Substitutions in an antibody Fv modelled against a bacterial MPN domain

The target was an MPN domain-containing protein from Sphingomonadaceae, possibly a single domain of a longer chain. Its site consisted mostly of β-strand residues, with small contributions from helices and a loop, and it mixed hydrophobic side chains with acidic and basic ones.

Target sequence: MADVETLRVIHIDAAGGVIAVEDYPGNASAVALPLRRVIGDALRLDTRGLILSHNHPGGDPQPSAADRAATSLLARVAAALGIRVHDHLIRGGGRCVSFRQLGLL

The binder was an antibody Fv, made of a heavy and a light variable domain.

Starting sequence: VH: EVQLQESGPGLAKPSQTLSLTCSVTGSSVTEGSWNWIRKFPGNKLEYMGYISYDGRTGYNPSLKSQISITRDTSKNHYYLQLNSVTTEDTATYYCARADISTLLVDVWGTGTTVTVSS VL: DIVLTQSPASLPVSLGQRATISCRASKSIGKSRNSVLHWYQQKPGQPPKPLIYLASKLESGVPARFSGSGSGTDFTLNIHPVEEEDAATYYCQHFWKSEETFGGGTKLEIK

The predicted pose of the binder on its target:
């Protein structure tokens, strides 16, 4: 069984309320797949804010270069559509790291 | 292993302020969402409110005028303050952690019973 | 406001049978595939323990005889086969918009 990172996204409306929680499984060959699905769902849901989270199966919750690049891209695309990425949380080894607290958002 | 333990008085009088402490070990209160939930006689559960990893709070609207949740990150504690209690506030109070990504309350304290009576 | 109504309030079940617990929301919860609807088990003298999250996902360490289903307004917890240690009170909980509410509880009793 392949161990893949899964992106979980909380969708938030204009009033700050939670309207959906969606899982987007990872794929080693698909660099931009989560972006298209996340944005597509956000438009369908009329999402105004996103909270991202995903797991590092290896146990180190520190953001990778790929995590930073993907988050930056998603945040730029979302912003162009009036959607704010509030934070990105990474879980690993029983710990949780915040992009916002690290100054990466 | 994350563990939560409530402490405070077991008895309060009507109109007093109830103050409870949650001691957290195995995790930092700067990670996750930290909640208060109470169970009434008759086994009904009521969600009271939270303080999140970044210090933001959210409260049950029915309690909004009475409730305050704060934290002390240096002690790794968080607190419940409930003003102007009545006998209807008699309950077992739980502190609990919720996973931010699912909002599941995944770790609960053992609970502390508070009786409000004259 | 969203009210969660659990039924039945008390559920006597024989060992080995199926227990089915309903949680009905007064308004639809969620606009998508996942509903923020969780199930907890509480045995006497113990704090609640998470069982099912996001309507249908099994929490780590929970036996496969527990399952959850449903969407919108109607949600179900199933236990099959029922075992002795399953005697407990079961609660559903939602988080929708800015509201968090628990159901009234269902007490599962072994006949």

Binder residues carry the prefix H: or L: for the heavy or light chain, and target residues have no prefix. Numbering runs sequentially along each chain and does not follow an antibody scheme. All structures and binding effects described here were predicted by computation, and none was measured. Each mutant was compared with its parent, the best design up to that point.

With L:S56F, the interface was predicted to become neither stronger nor weaker. This CDR-L2 serine had no lasting contact with the target, and the phenylalanine found none either. The neighbouring L:K57 came near the like charge of R8, at no evident cost. A larger hydrophobic side chain can add buried surface only if it reaches a partner, and this one apparently did not. The starting design remained the parent.

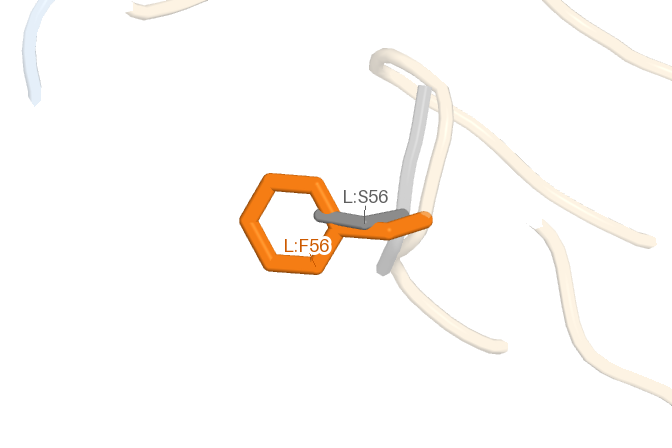
L:S56F, with no target residue near enough to draw; in the close-ups the old side chain is gray, the new one orange and target residues blue. Each close-up shows one of several predicted models, with close polar atoms joined by dashes; the text follows the consensus of the predictions, so the two can differ.

The L:E100Q mutant was predicted to bind more tightly than the parent. Neither the glutamate nor the glutamine at this CDR-L3 position held a steady contact with the target. Elsewhere, H:S101 lost its packing against R8, and L:R33 lost a salt bridge to D41, so the contacts did not explain the gain. Replacing a carboxylate with an amide removes a charge while keeping nearly the same shape, which may have acted indirectly on the loop or its electrostatic surroundings. This mutant became the parent.

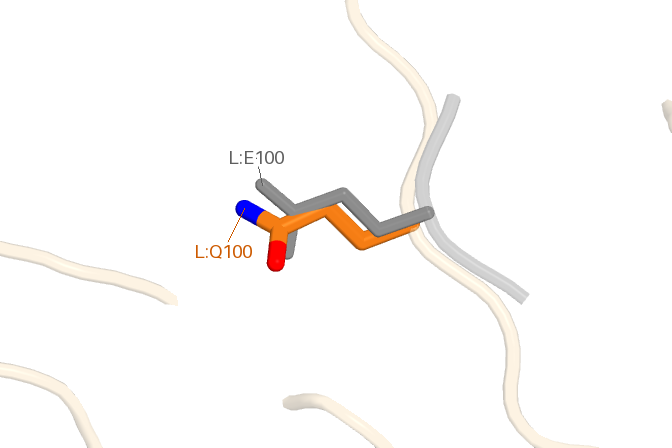
L:E100Q, with no target residue within drawing range.

For L:Y53R, the predicted effect on binding was strongly unfavorable. The tyrosine, a framework residue just before CDR-L2, had only grazed R8, and the arginine made no stable target contact. H:S101 gained a hydrogen bond to R8, but the loss was large nonetheless. So light a contact could hardly account for it. The tyrosine may have supported the neighbouring loops, and a new positive charge near R8 may also have been repelled. The tyrosine was kept.

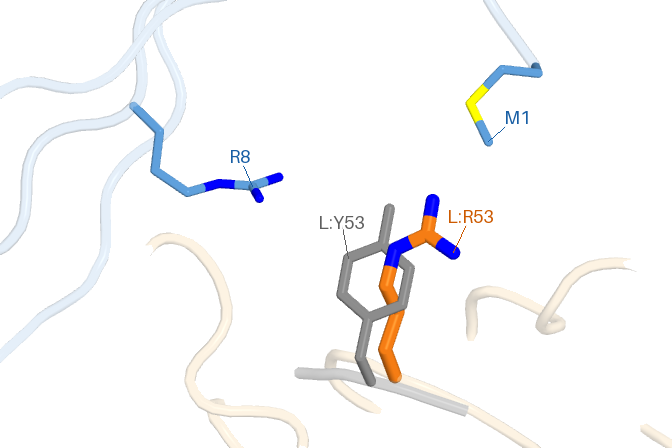
L:Y53R, shown with target residues M1 and R8.

Relative to the parent, H:S101E made the Fv a far poorer binder in the prediction. This CDR-H3 serine had lightly touched R8, I10, V21, S53 and R91. The glutamate pressed against R8, I10 and S53, formed salt bridges with R8 and R91, and hydrogen-bonded to S53. Those contacts looked attractive, but a carboxylate must shed tightly held water to enter an enclosed space, and glutamate needs much more room than serine. Crowding and desolvation probably outweighed the new ion pairs. The parent was unchanged.

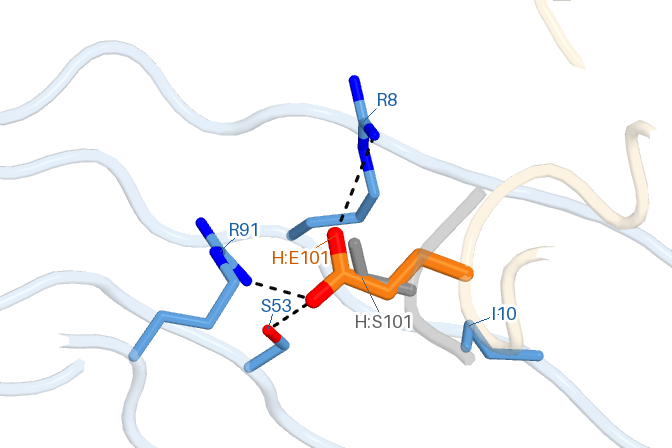
H:S101E, shown with target residues R8, I10, S53 and R91.

Under H:L103V, the modelled interface became weaker. The leucine in CDR-H3 had rested against V18, whereas the shorter valine had no steady hold on the target. H:S101 regained its packing with R8, and L:R33 made a backbone hydrogen bond to E22 and a salt bridge to D41, but these did not compensate. The position seemed to need enough length to reach the hydrophobic surface of the strand, and the leucine stayed.

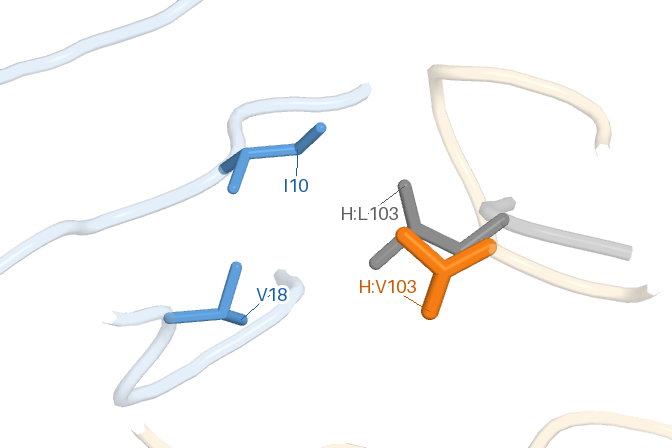
H:L103V, shown with target residues I10 and V18.

The H:D54V mutant was expected to bind about as tightly as the parent. The aspartate in CDR-H2 had no persistent contact, while the valine lay against R100. The aliphatic part of an arginine can accept such packing, but a small contact at the rim of an interface often buries little surface, which may be why it brought no clear benefit. The substitution was not carried forward.

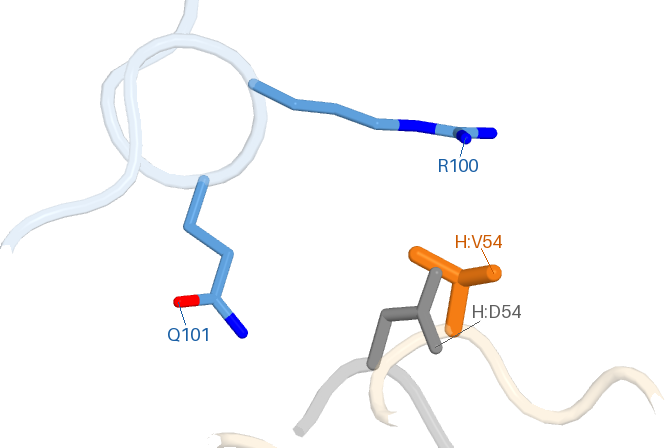
H:D54V, shown with target residues R100 and Q101.

For L:K57A, the computed verdict was unfavorable. The CDR-L2 lysine had formed a salt bridge with D23, and the alanine made no lasting contact in its place. Because alanine removes both the charge and the reach of lysine, the simplest inference was that this ion pair contributed to the interface. The lysine was retained.

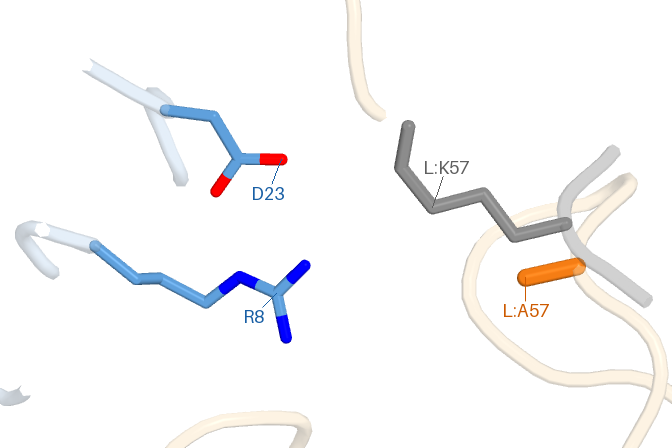
L:K57A, shown with target residues R8 and D23.

Compared with the parent, H:T102S was predicted to make a better binder. The CDR-H3 threonine had leaned on R8, and the serine only brushed it. At the same time, the adjacent H:L103 gained packing against I10. Serine keeps the hydroxyl of threonine but lacks its branching methyl group, and that reduction may have let the loop settle more closely onto the hydrophobic strand residues. The new parent carried L:E100Q + H:T102S.

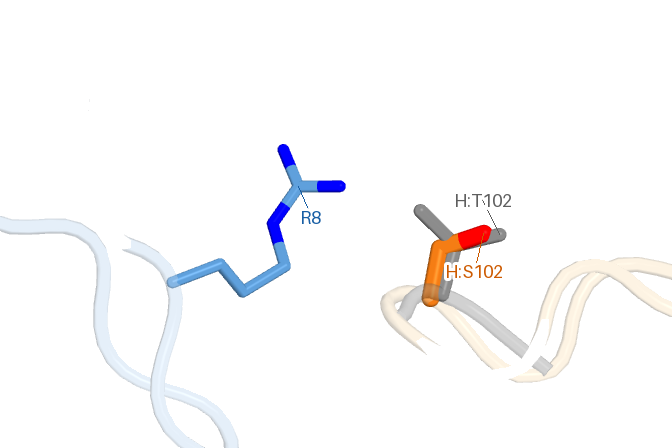
H:T102S, shown with target residue R8.

With L:W96I, the interface was predicted to weaken. The CDR-L3 tryptophan had covered both V18 and I19, but the isoleucine reached only V18, and the neighbouring L:F95 lost its own contact with that residue. A backbone hydrogen bond gained between L:R33 and E22 did not restore the balance. Hydrophobic character alone was apparently insufficient here: the broad indole ring spanned more of the strand and may have helped to position L:F95. The tryptophan stayed.

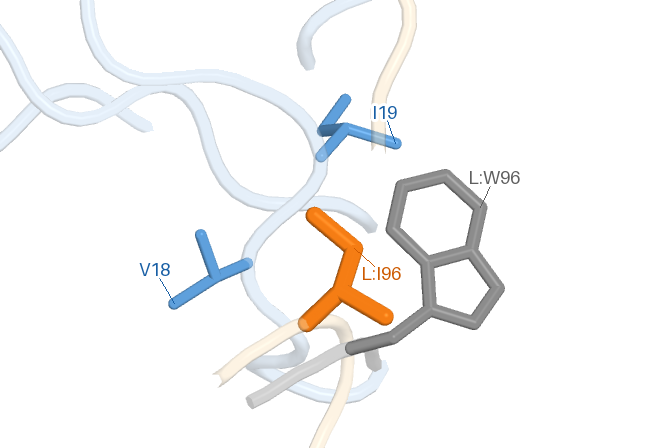
L:W96I, shown with target residues V18 and I19.

The H:S102I mutant was computed to bind less tightly than the parent. Isoleucine restored packing against R8 where the serine had made only glancing contact, while L:N34 lost its packing against V21. Isoleucine and threonine both branch at the β-carbon, both pressed on R8, and both fared worse than serine. Together they suggested that branched bulk here hindered the fit of the surrounding interface. The serine was kept.

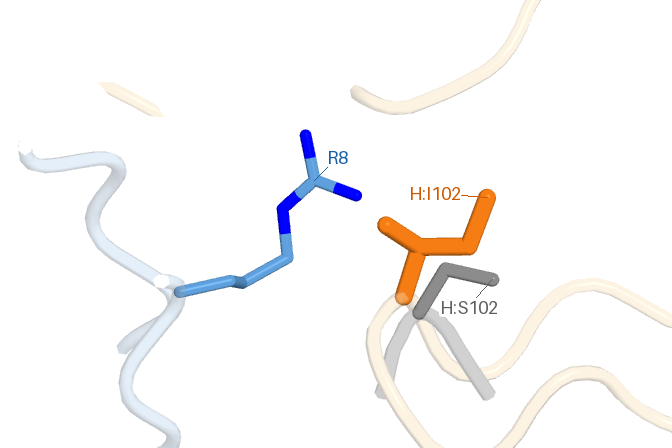
H:S102I, shown with target residue R8.

The predicted effect of L:N34F on binding was unfavorable. This CDR-L1 asparagine had lain against V21 and hydrogen-bonded to its backbone. The phenylalanine gave up both interactions and rested against E22 instead. An amide can satisfy the exposed backbone groups of a strand, which a phenyl ring cannot do, and contact with an acidic side chain was probably a poor exchange. The parent kept its asparagine.

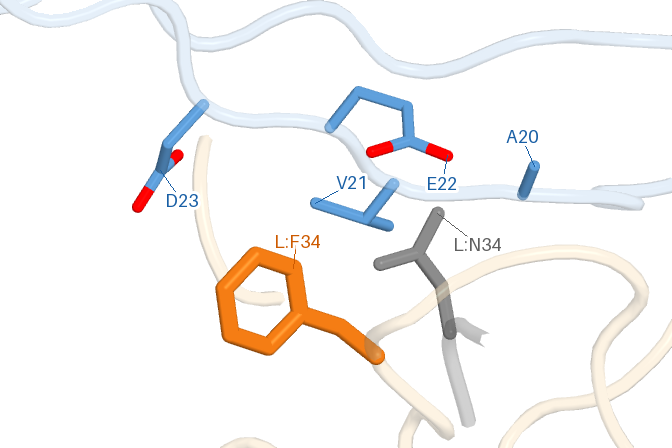
L:N34F, shown with target residues A20, V21, E22 and D23.

Relative to the parent, H:S101T gave a poorer predicted binder. Threonine preserved the hydrogen bond that serine now made to R91 and added packing against R8, I10 and S53. Elsewhere, H:D99 gained a salt bridge to R8, and L:N34 lost its packing against V21. Glutamate at this position had pressed on the same target residues and had also lost ground. Since even an added methyl group was unfavorable, limited space was the likeliest common cause. The serine remained.

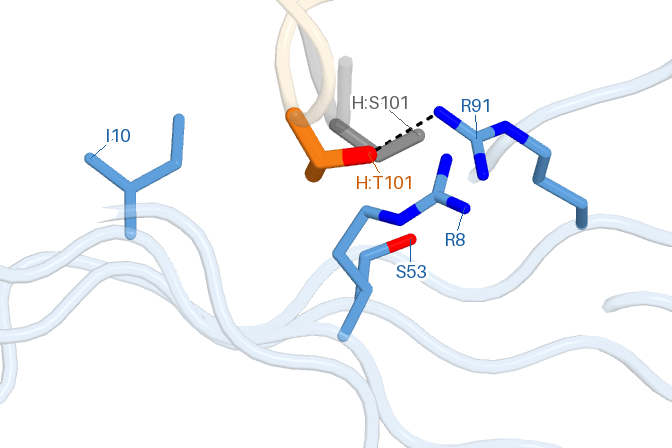
H:S101T, shown with target residues R8, I10, S53 and R91.

Under H:G32W, the interface was predicted to become stronger. The glycine in CDR-H1 had no steady contact with the target, whereas the tryptophan lay against R91, R95 and C96. In addition, H:E31 gained packing with R95, and H:S101 with R91. An indole ring suits arginine-rich surfaces because it can cover their aliphatic stems and interact with their positive charges. Here it seemed to fill unused space and extend the interface. The substitution joined L:E100Q + H:T102S in the new parent.

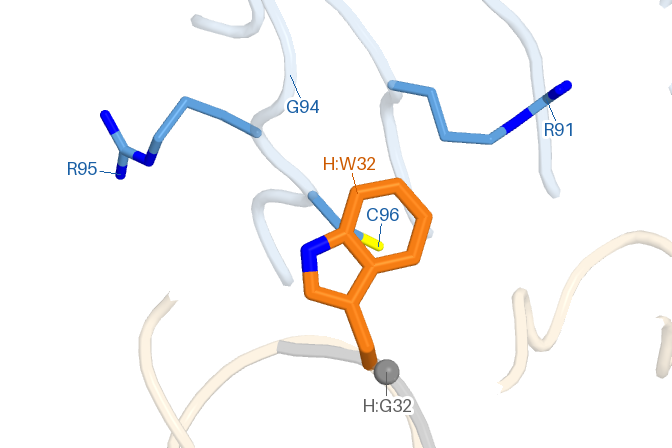
H:G32W, shown with target residues R91, G94, R95 and C96.

The L:L54D mutant was predicted to bind less tightly than the parent. The CDR-L2 leucine had been in close contact with R8. The aspartate formed a salt bridge with that arginine, but also sat near the like charge of D23. Although H:S101 gained a backbone hydrogen bond to R8, it lost its packing with R91, and H:L103 came away from both I10 and V18. Repulsion and the loss of hydrophobic contact probably cost more than the ion pair returned. The leucine was retained.

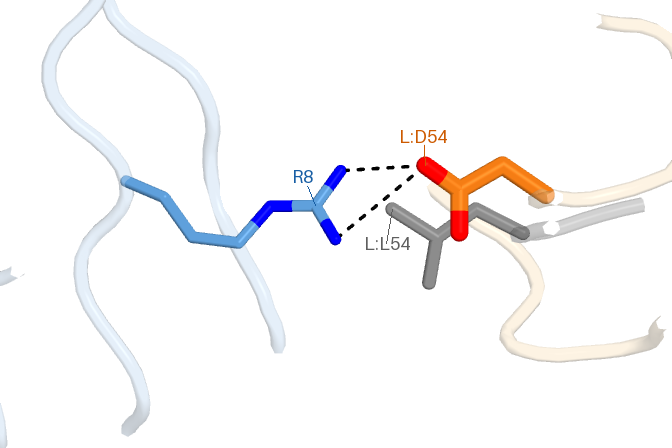
L:L54D, shown with target residue R8.

For H:Y53H, the computed verdict was neutral. The CDR-H2 tyrosine had hydrogen-bonded to D87 and nestled against L89, S98 and Q101. Histidine kept the bond to D87 and the contact with L89, and a backbone hydrogen bond with Q101 replaced the packing against S98 and Q101. The smaller ring seemed to offer an even trade, and the parent was unchanged.

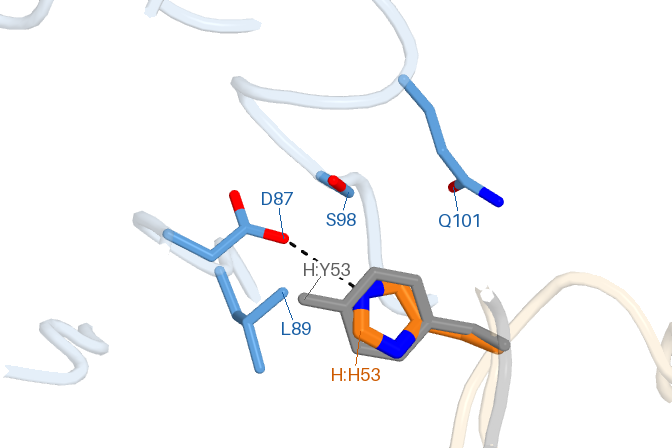
H:Y53H, shown with target residues D87, L89, S98 and Q101.

Compared with the parent, H:Y53F made an equivalent binder in the prediction. Phenylalanine kept the packing against L89, S98 and Q101 but, lacking a hydroxyl, lost the hydrogen bond to D87. That bond therefore appeared to add little, perhaps because water could serve D87 equally well. What tyrosine, histidine and phenylalanine shared was a ring against L89. The tyrosine stayed.

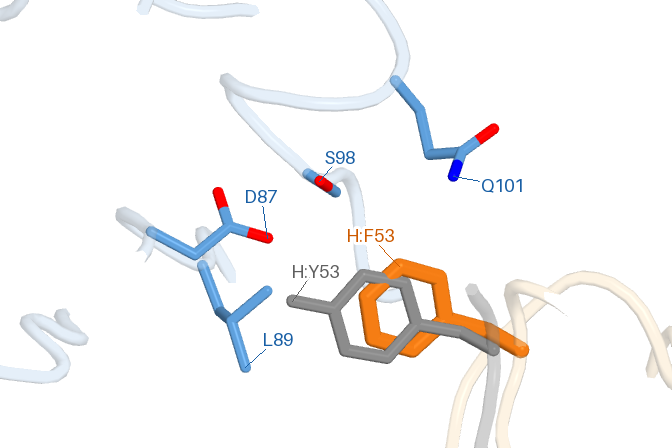
H:Y53F, shown with target residues D87, L89, S98 and Q101.

With H:S102N, the modelled interface became neither stronger nor weaker. Like serine, asparagine made only light contact with R8. It is larger than serine but does not branch at the β-carbon, so its tolerance suggested that shape mattered more than size alone at this position. The serine was kept.

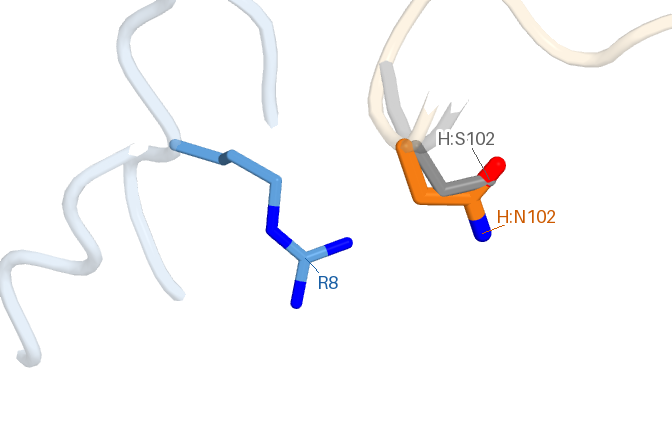
H:S102N, shown with target residue R8.

The best design overall was L:E100Q + H:T102S + H:G32W. It was predicted to bind far better than the starting Fv, and its interface was modelled with confidence.

Final sequence: VH: EVQLQESGPGLAKPSQTLSLTCSVTGSSVTEWSWNWIRKFPGNKLEYMGYISYDGRTGYNPSLKSQISITRDTSKNHYYLQLNSVTTEDTATYYCARADISSLLVDVWGTGTTVTVSS VL: DIVLTQSPASLPVSLGQRATISCRASKSIGKSRNSVLHWYQQKPGQPPKPLIYLASKLESGVPARFSGSGSGTDFTLNIHPVEEEDAATYYCQHFWKSEQTFGGGTKLEIK

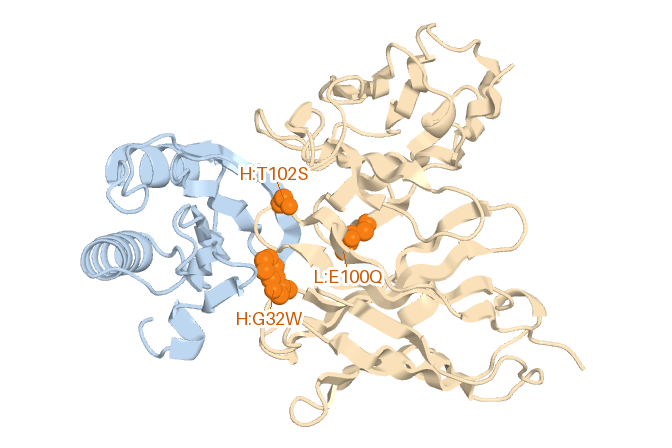
The final complex, with the target in pale blue, the binder in pale orange and the side chains that differ from the start as orange spheres.

The predictions favored a binder that covered the hydrophobic strand residues I10, V18 and I19, with the reach of leucine at H:103 and the breadth of tryptophan at L:96, beside L:F95. They also favored tryptophan at H:32 against R91, R95 and C96, while any of the tested rings served at H:53 against L89. Among polar contacts, they supported lysine at L:57 opposite D23 and asparagine at L:34, which in the final model lay against V21 and hydrogen-bonded to D23. L:K97 paired with D13 and the backbone of V18, although its contribution was not tested. Away from direct contact, glutamine was preferred to glutamate at L:100.

Near R8, the predictions favored restraint: serine at H:101, serine or asparagine at H:102, and the original tyrosine and leucine at L:53 and L:54. The changes to avoid were added bulk at H:101, β-branching at H:102, smaller side chains over V18 and I19, and new charges around R8, which lowered predicted binding even when they formed salt bridges.